This site on a bacterial HTH ArsR-type domain-containing protein posed a mixed chemical problem: acidic and basic side chains lay among leucines, an isoleucine and exposed loop backbone, so a binder had to cover hydrophobic surface without stranding polar groups. The starting binder was a nanobody, numbered sequentially here rather than by an antibody scheme. All structures and binding outcomes were computed, and none was measured.

Target: MIHKALSNKTRSDIMTWLKHPEDHFDEKPYLDQGLSFRTGICVGDIQAKSGLAQSVISSYLLTMQKAGLLESERIGKWTYYRRNEKQIKAFADYVQHQL

Starting nanobody: QVKLEESGGGSVQTGGSLRLTCAASGRTSSVSYFGWFRQAPGKEREFVSGIRALVGSTGYADSVKGRFTISRDNAKNTVDLQMNSLKPEDTAIYYCAAVEGILVRGVLGNADYWGQGTQVTVSS

Folding the sequences together gives this model.
């Protein structure tokens, strides 16, 4: 699941962007809605940065969510994605303890 | 274990100014965001302004941009809302809100802590 979700360069790039969103996105529009980058990045901003079609980006984000890498939340008309830090940490801890 | 207390509400004429203060006490070091919300009679509570606790980045609802300024005093553990050029439409109960950790839902309406509210009335 995780290996397949990261086998594509764009999906790997999305994980990088969401790790440090302040380096890749503008937070001001989020703050003006009472949100922040901690809420996640909306699909439209991820799509715009990727340069790919919305249907392609939506499919990638869903695959990554099903793999446990991302969480999503729908707020009004928009869906926001963020890293699932709890599951990512749990996977990293599991790998450490199963050496 | 964060307690929020609002002050500074009152009555003012159109065009006037008020300054609201939210005093935060308790384990405030865990707070990541502070915000102001308001609720007019018969309406849903709405976001007014917010500020990130550490970096100090601010946000404003479209209806208040250019008129309201949010600020934080770390030493006093206060969050202020300076409200200028007030309109009758600004009449509402104003609530201070605080969030610990990650704000899961996208509006501060899911905040972990809320103050009791302070009334602001703007007359014609």
């Amino acid at each position: 699941m995780i290996h397949k979700a990261l086998s594509n360069k764009t999906r790997s790039d999305i994980m990088t962007w969401l790790k440090h969103p302040e380096d890749h996105f503008d937070e001001k529009p989020y703050l003006d809605q009472g949100l922040s980058f901690r809420t996640g990045i909306c699909v439209g901003d991820i799509q715009a940065k990727s340069g790919l079609a919305q249907s392609v980006i939506s499919s990638y984000l869903l695959t990554m969510q099903k793999a446990g890498l991302l969480e999503s939340e729908r707020i009004g008309k928009w869906t926001y994605y963020r890293r699932n830090e709890k599951q990512i940490k749990a996977f990293a801890d599991y790998v450490q303890h199963q050496l | 274990q964060v307690k929020l207390e609002e002050s500074g509400g009152g009555s003012v004429q159109t065009g006037g100014s008020l300054r609201l203060t939210c005093a935060a006490s308790g384990r405030t070091s865990s707070v990541s965001y502070f915000g102001w919300f308001r609720q007019a009679p018969g309406k849903e509570r709405e976001f007014v302004s917010g500020i990130r606790a550490l970096v100090g980045s601010t946000g404003y609802a479209d209806s208040v941009k250019g008129r309201f300024t949010i600020s934080r005093d770390n030493a006093k553990n206060t969050v202020d809302l300076q409200m200028n050029s007030l309109k009758p439409e600004d009449t509402a109960i104003y609530y201070c809100a605080a969030v610990e950790g990650i704000l899961v839902r996208g509006v501060l309406g899911n905040a972990d802590y809320w103050g009791q509210g302070t009334q602001v009335t703007v007359s014609s």

At the outset, the nanobody's framework lay against target D32, Q33 and G34, its CDR2 faced E27, K28 and L31, and its CDR3 reached R38 and E73. Every mutation below was made in the nanobody.

The first mutant was T58Y/L103Y. In CDR2, T58 had a backbone-mediated hydrogen bond with target K28, while L103 in CDR3 had no stable contact. The mutant was predicted to bind about as tightly as the starting design, which stayed the current lead. Both tyrosines only grazed the target and the K28 bond went, perhaps offset by new contacts from nanobody Y33 to target E27 and L31.

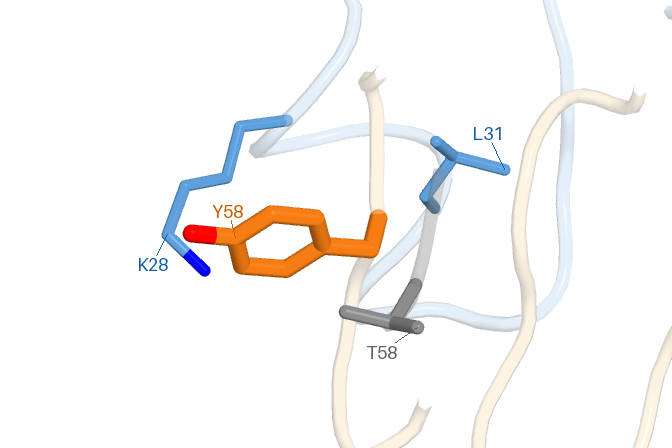
T58Y near target K28 and L31, with the old side chain gray, the new one orange and target residues blue. These views use one predicted model apiece and draw its polar contacts as dashes; the text counts only contacts that most of the models share.

L103N/V107I changed the same free leucine and a CDR3 valine that brushed target Q33, G34 and L35. This variant was a better binder in the model and became the current lead. N103 gained a backbone-mediated hydrogen bond with target R38, I107 packed against L35, T39 and I75, and nanobody Y33 settled onto L31 and L35. Isoleucine's extra carbon plausibly filled a hydrophobic gap, though neither mutation was tried alone.

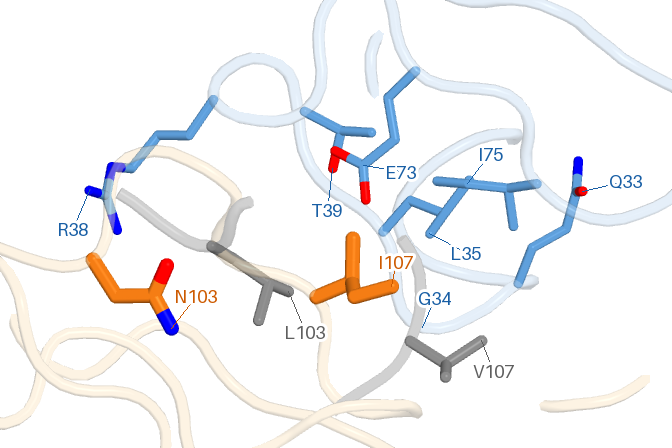
V107I and L103N with target L35, R38, T39 and I75.

R105D/L108G altered two CDR3 residues: R105 rested on target E73, and L108 lay against G34, hydrogen-bonded backbone to backbone. It was likely a far poorer binder, with no reliable pose. Aspartate may have repelled E73, and glycine may have loosened the loop.

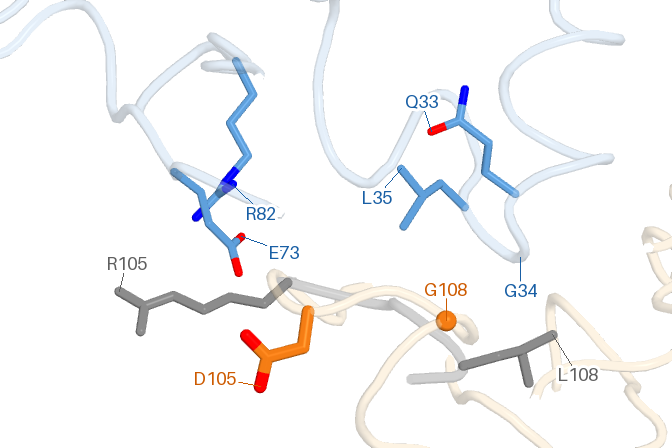
R105D and L108G near target G34 and E73.

In Y33F/G59S/I107K, CDR1's Y33 had covered target L31, G34 and L35 and hydrogen-bonded to the L35 backbone. CDR2's G59 had skimmed K28, L31 and D32, and I107 had sat on L35, T39 and I75. The variant showed much poorer predicted binding and could not be placed confidently. Losing a hydroxyl and putting charge on a hydrophobic patch were both plausible costs.

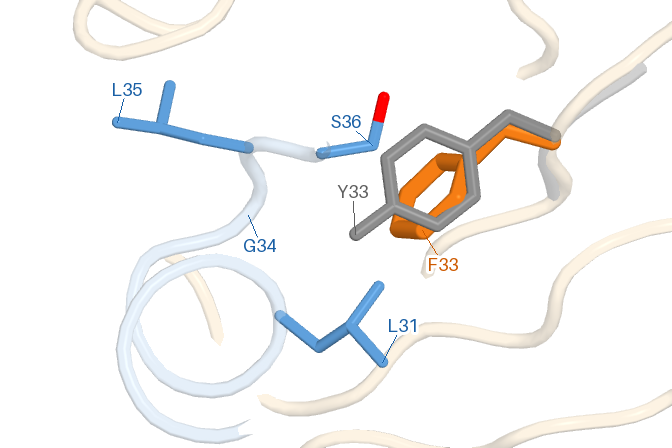
Y33F, overlaid on the earlier pose, with target L31, G34 and L35.

R52K/G106L changed a CDR2 arginine that formed a salt bridge with target E27 and touched L31, plus a CDR3 glycine that grazed S36, R38 and T39. Here the pair kept computed binding steady, and the lead stayed. Lysine preserved both of arginine's contacts, which probably limited the effect. L106 merely brushed target G34, and nanobody Y33 and I107 lost some packing.

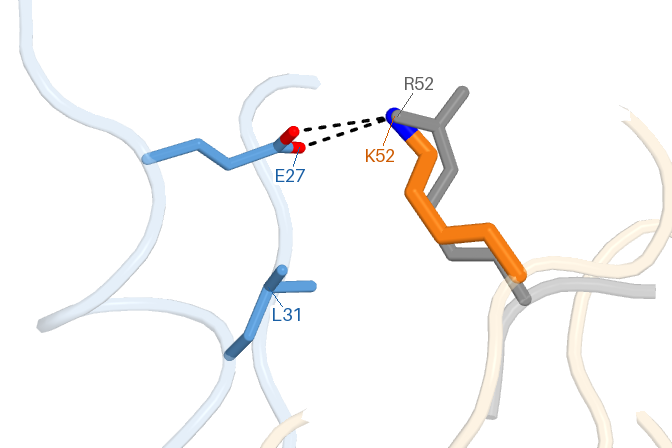
R52K beside target E27 and L31.

R52H/S57L/I107H replaced that arginine, the isoleucine on the hydrophobic patch, and a CDR2 serine lightly touching target L31. The model expected binding to fall sharply. L57 packed against target E27, K28 and L31, but H52 lost the salt bridge, H107 kept only L35, and nanobody Y33 shifted from L35 toward E27. The new CDR2 packing apparently could not cover those losses.

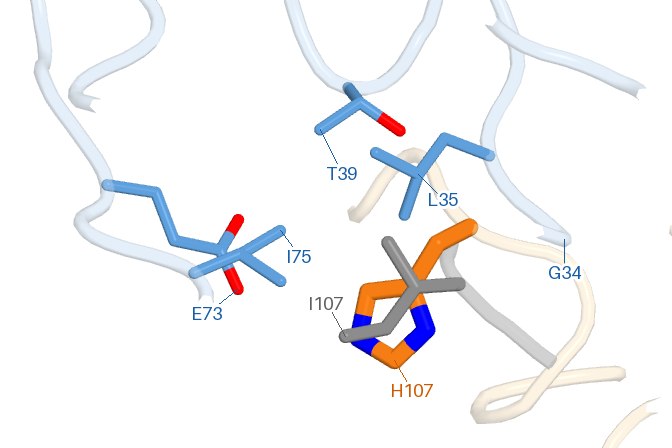
I107H with target L35, T39 and I75.

R52I/I107G/L108T removed the side chains facing target E27 and L31, the L35/I75 patch, and G34. The mutant was predicted to bind far less tightly, and no credible pose emerged. Stripping hydrophobic bulk from adjacent CDR3 positions was a likely cause.

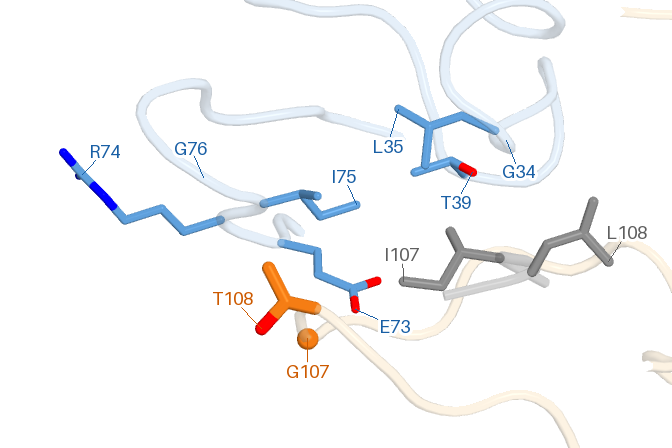
I107G and L108T, overlaid on the earlier pose, with target G34, L35 and I75.

Y33I/N103L changed the tyrosine on target L31, G34 and L35 and reverted the asparagine bonded to R38. It was a much worse binder in the model, without a dependable pose. Since the starting design had tolerated L103, suspicion fell on losing the tyrosine's ring and hydroxyl.

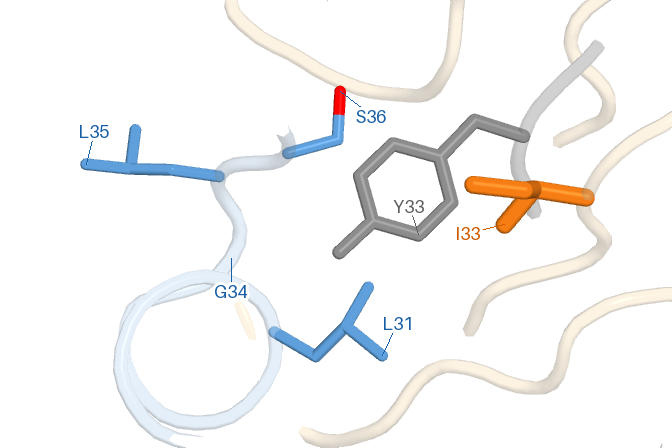
Y33I near target L31, G34 and L35.

S57Q/G59A enlarged two CDR2 residues that only skimmed the target, at L31 and, for G59, also K28 and D32. It was likely a far poorer binder, and its placement was uncertain. Such light contacts did not explain the drop, although position 59 may have lacked room for a side chain.

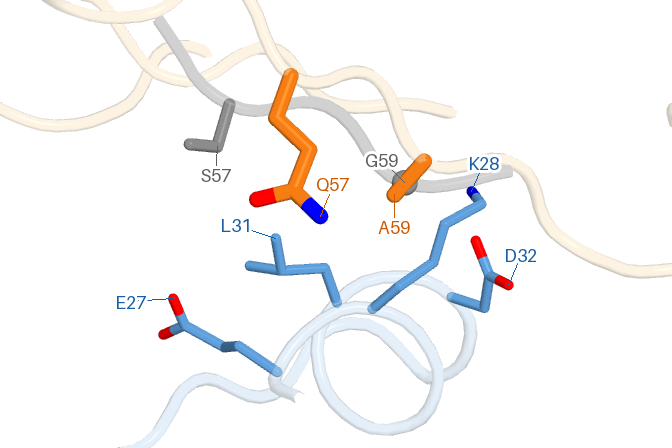
G59A and S57Q facing target K28, L31 and D32.

V104A/L108W changed a CDR3 valine that brushed target R38 and R82, and the leucine on G34. The variant showed poorer predicted binding. A104 stayed peripheral, while W108 lost the G34 backbone bond and took up L35, which nanobody Y33 and I107 stopped packing against. The large indole probably displaced its neighbours.

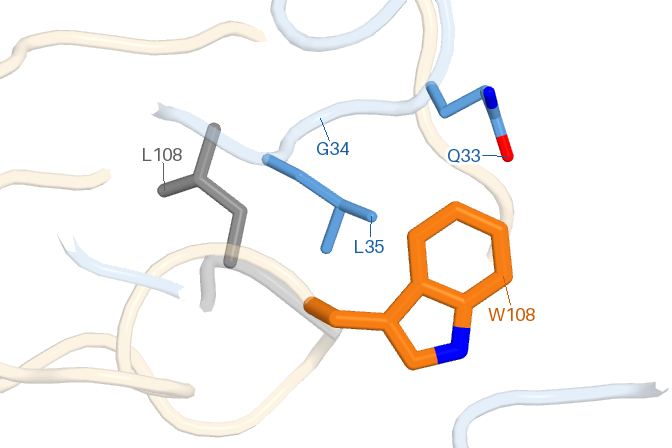
L108W with target Q33, G34 and L35.

R52Y/R105N replaced the arginines facing target E27 and E73. Here the pair lowered computed binding greatly, leaving no trustworthy pose. Removing two positive charges near glutamates might have mattered, but so might tyrosine's bulk.

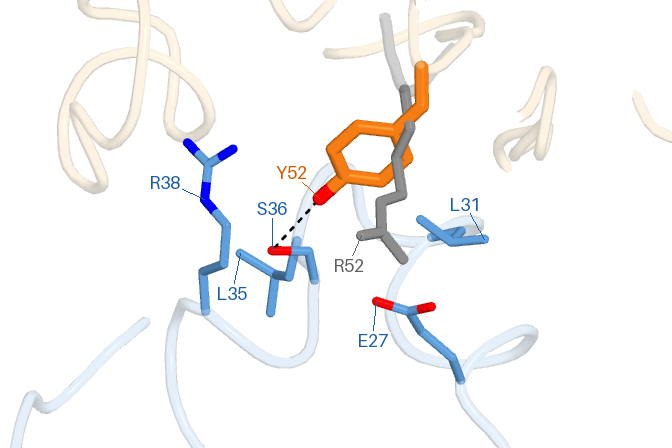
R52Y near target E27, L31 and R38.

G101S/G109A/N110Y lay within CDR3, where G101's backbone hydrogen-bonded to target R38, G109 grazed G34, and N110 had no lasting contact. The model expected binding to rise, and this became the current lead. S101 kept the bond, while A109 and Y110 contributed little directly. Nanobody G106 gained a backbone bond to target T39, and I107 took over packing on E73 from R105. Replacing two glycines may have steadied the loop.

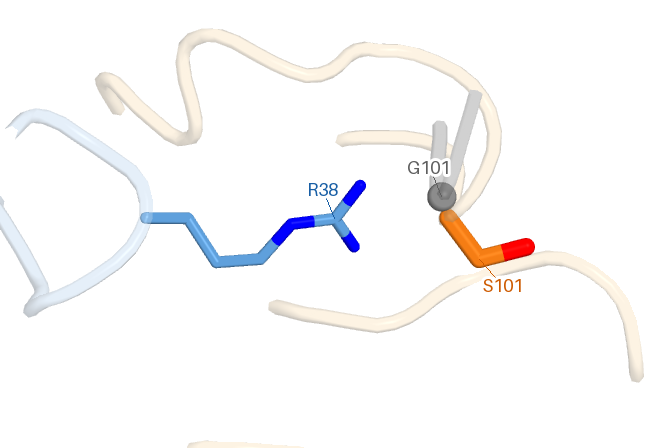
G101S beside target R38.

S57N/L108S changed the serine near target L31 and the leucine on G34. The mutant was predicted to bind less tightly than the current lead. N57 stayed marginal, and S108 kept the G34 contacts and added a hydrogen bond to the Q33 backbone. However, nanobody I107 left L35, and R105 ceded its backbone bonding with T39 to V104. Leucine may have been holding the loop in position.

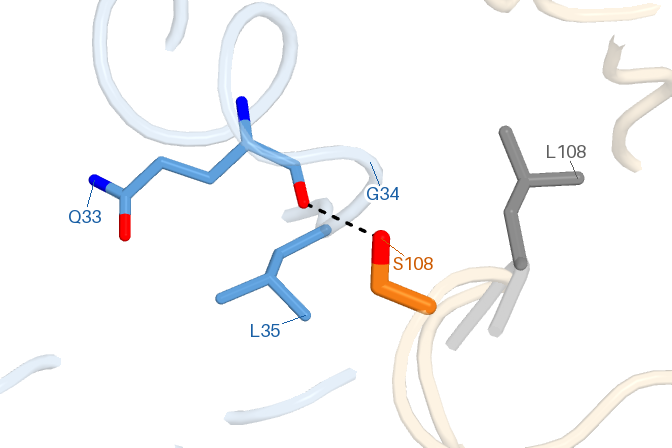
L108S with target Q33, G34 and L35.

G59S/I107K revisited the glycine near target K28, L31 and D32 and the isoleucine on L35, T39, E73 and I75. It was a far worse binder in the model, with no convincing pose. The pair thus did harm even with nanobody Y33 intact, and nearby target E73 apparently did not make lysine acceptable.

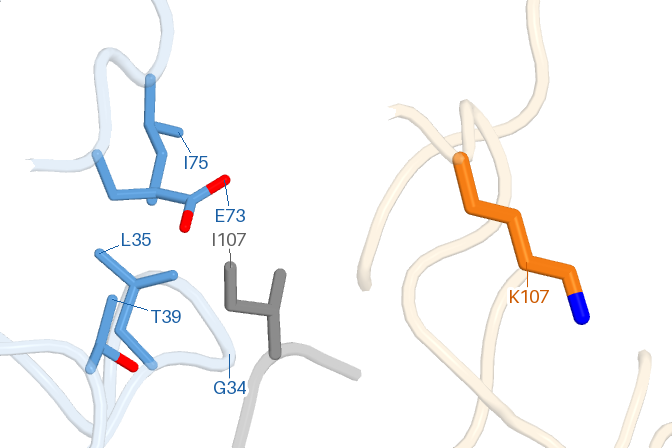
I107K, overlaid on the earlier pose, with target L35, E73 and I75.

G59H/G106Y put rings on that same CDR2 glycine and on the glycine whose backbone bonded to target T39. It was likely a much poorer binder and could not be docked reliably. Crowding at either position was plausible, though L106 had been tolerated before the T39 bond appeared.

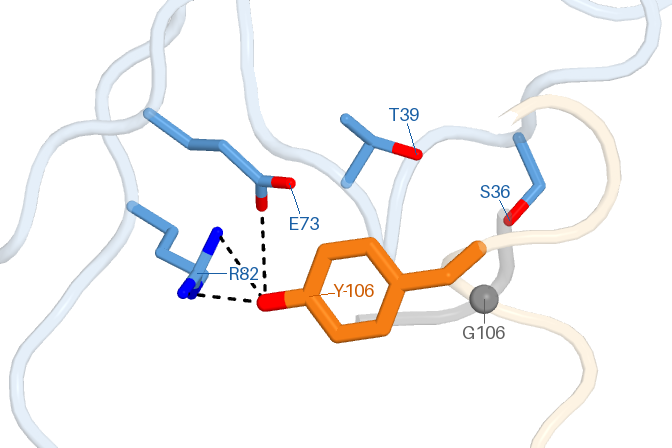
G106Y near target S36, T39 and E73.

N103F/G106V/L108R changed three residues hydrogen-bonded to target R38, T39 and G34, respectively. The variant showed far poorer predicted binding. F103 and R108 made no stable contact, V106 only grazed T39, and nanobody Y33 lost its bond to L35. CDR3 seemed to have lost its fit along the target.

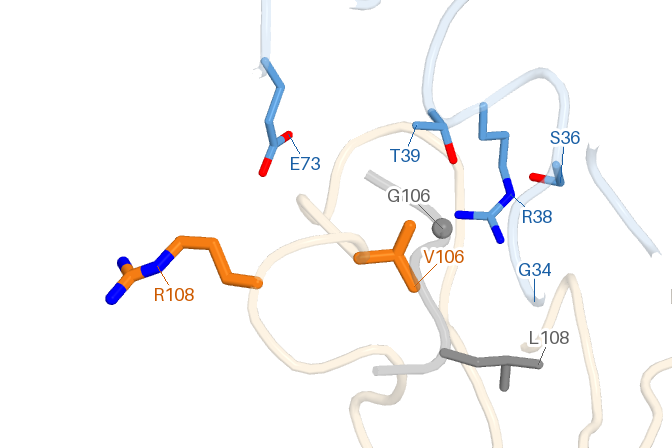
G106V and L108R near target G34, R38 and T39.

R52L/S101W replaced the arginine on target E27 and L31 and the serine whose backbone bonded to R38. Here the pair raised computed binding and became the current lead. L52 gave up the salt bridge but kept L31, while W101 retained the backbone bond and packed against R38. An indole on arginine could offer a cation–π interaction, and leucine removed a positive charge that had started out near R38. Their separate shares were unknown.

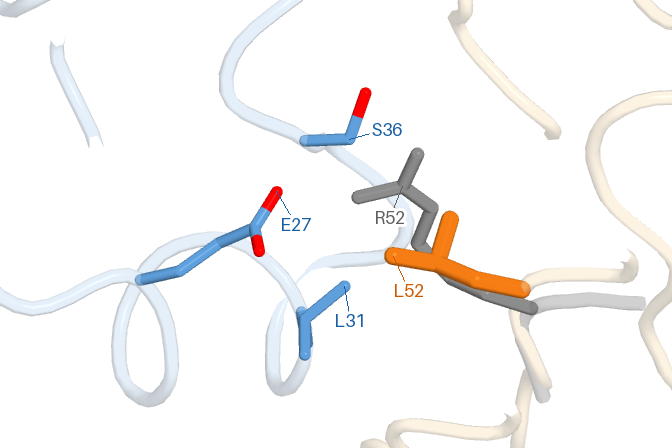
R52L with target E27, L31 and S36.

That design, R52L/G101W/L103N/V107I/G109A/N110Y relative to the start, was the best overall. It was predicted to bind far better than the starting nanobody, with moderate confidence in its interface.

Final nanobody: QVKLEESGGGSVQTGGSLRLTCAASGRTSSVSYFGWFRQAPGKEREFVSGILALVGSTGYADSVKGRFTISRDNAKNTVDLQMNSLKPEDTAIYYCAAVEWINVRGILAYADYWGQGTQVTVSS

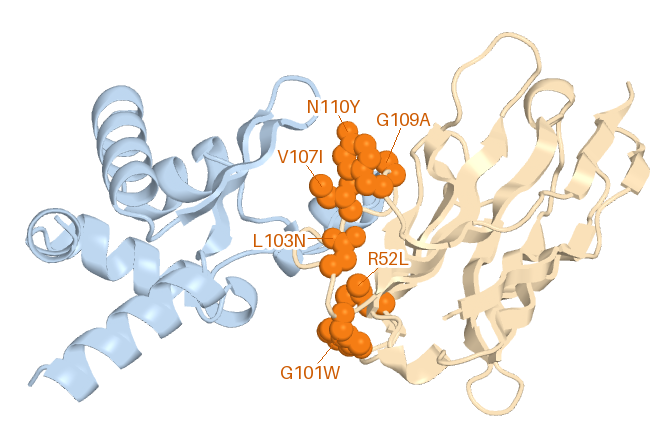
The final complex, with the target pale blue, the nanobody pale orange and side chains differing from the start as orange spheres.

The predictions favored hydrophobic cover framed by backbone hydrogen bonds. Target L31, G34, L35 and I75 suited the nanobody's tyrosine at 33, isoleucine at 107 and leucine at 108. Target R38 suited tryptophan at 101 and asparagine at 103, while R105 and G106 bonded to T39 through their backbones and R105 paired with E73. Position 52 accepted arginine, lysine or leucine against target L31, so the E27 salt bridge appeared dispensable. Nanobody F47, T58, Y60 and K65 held the target's K28 to G34 stretch, with K65 countering the charge of D32.

The predictions disfavored mutants that replaced nanobody Y33, G59, R105 or L108, put lysine, histidine or glycine at 107, or enlarged G106 once it bonded to target T39. Because mutations always came in groups, each of these cautions remained an inference.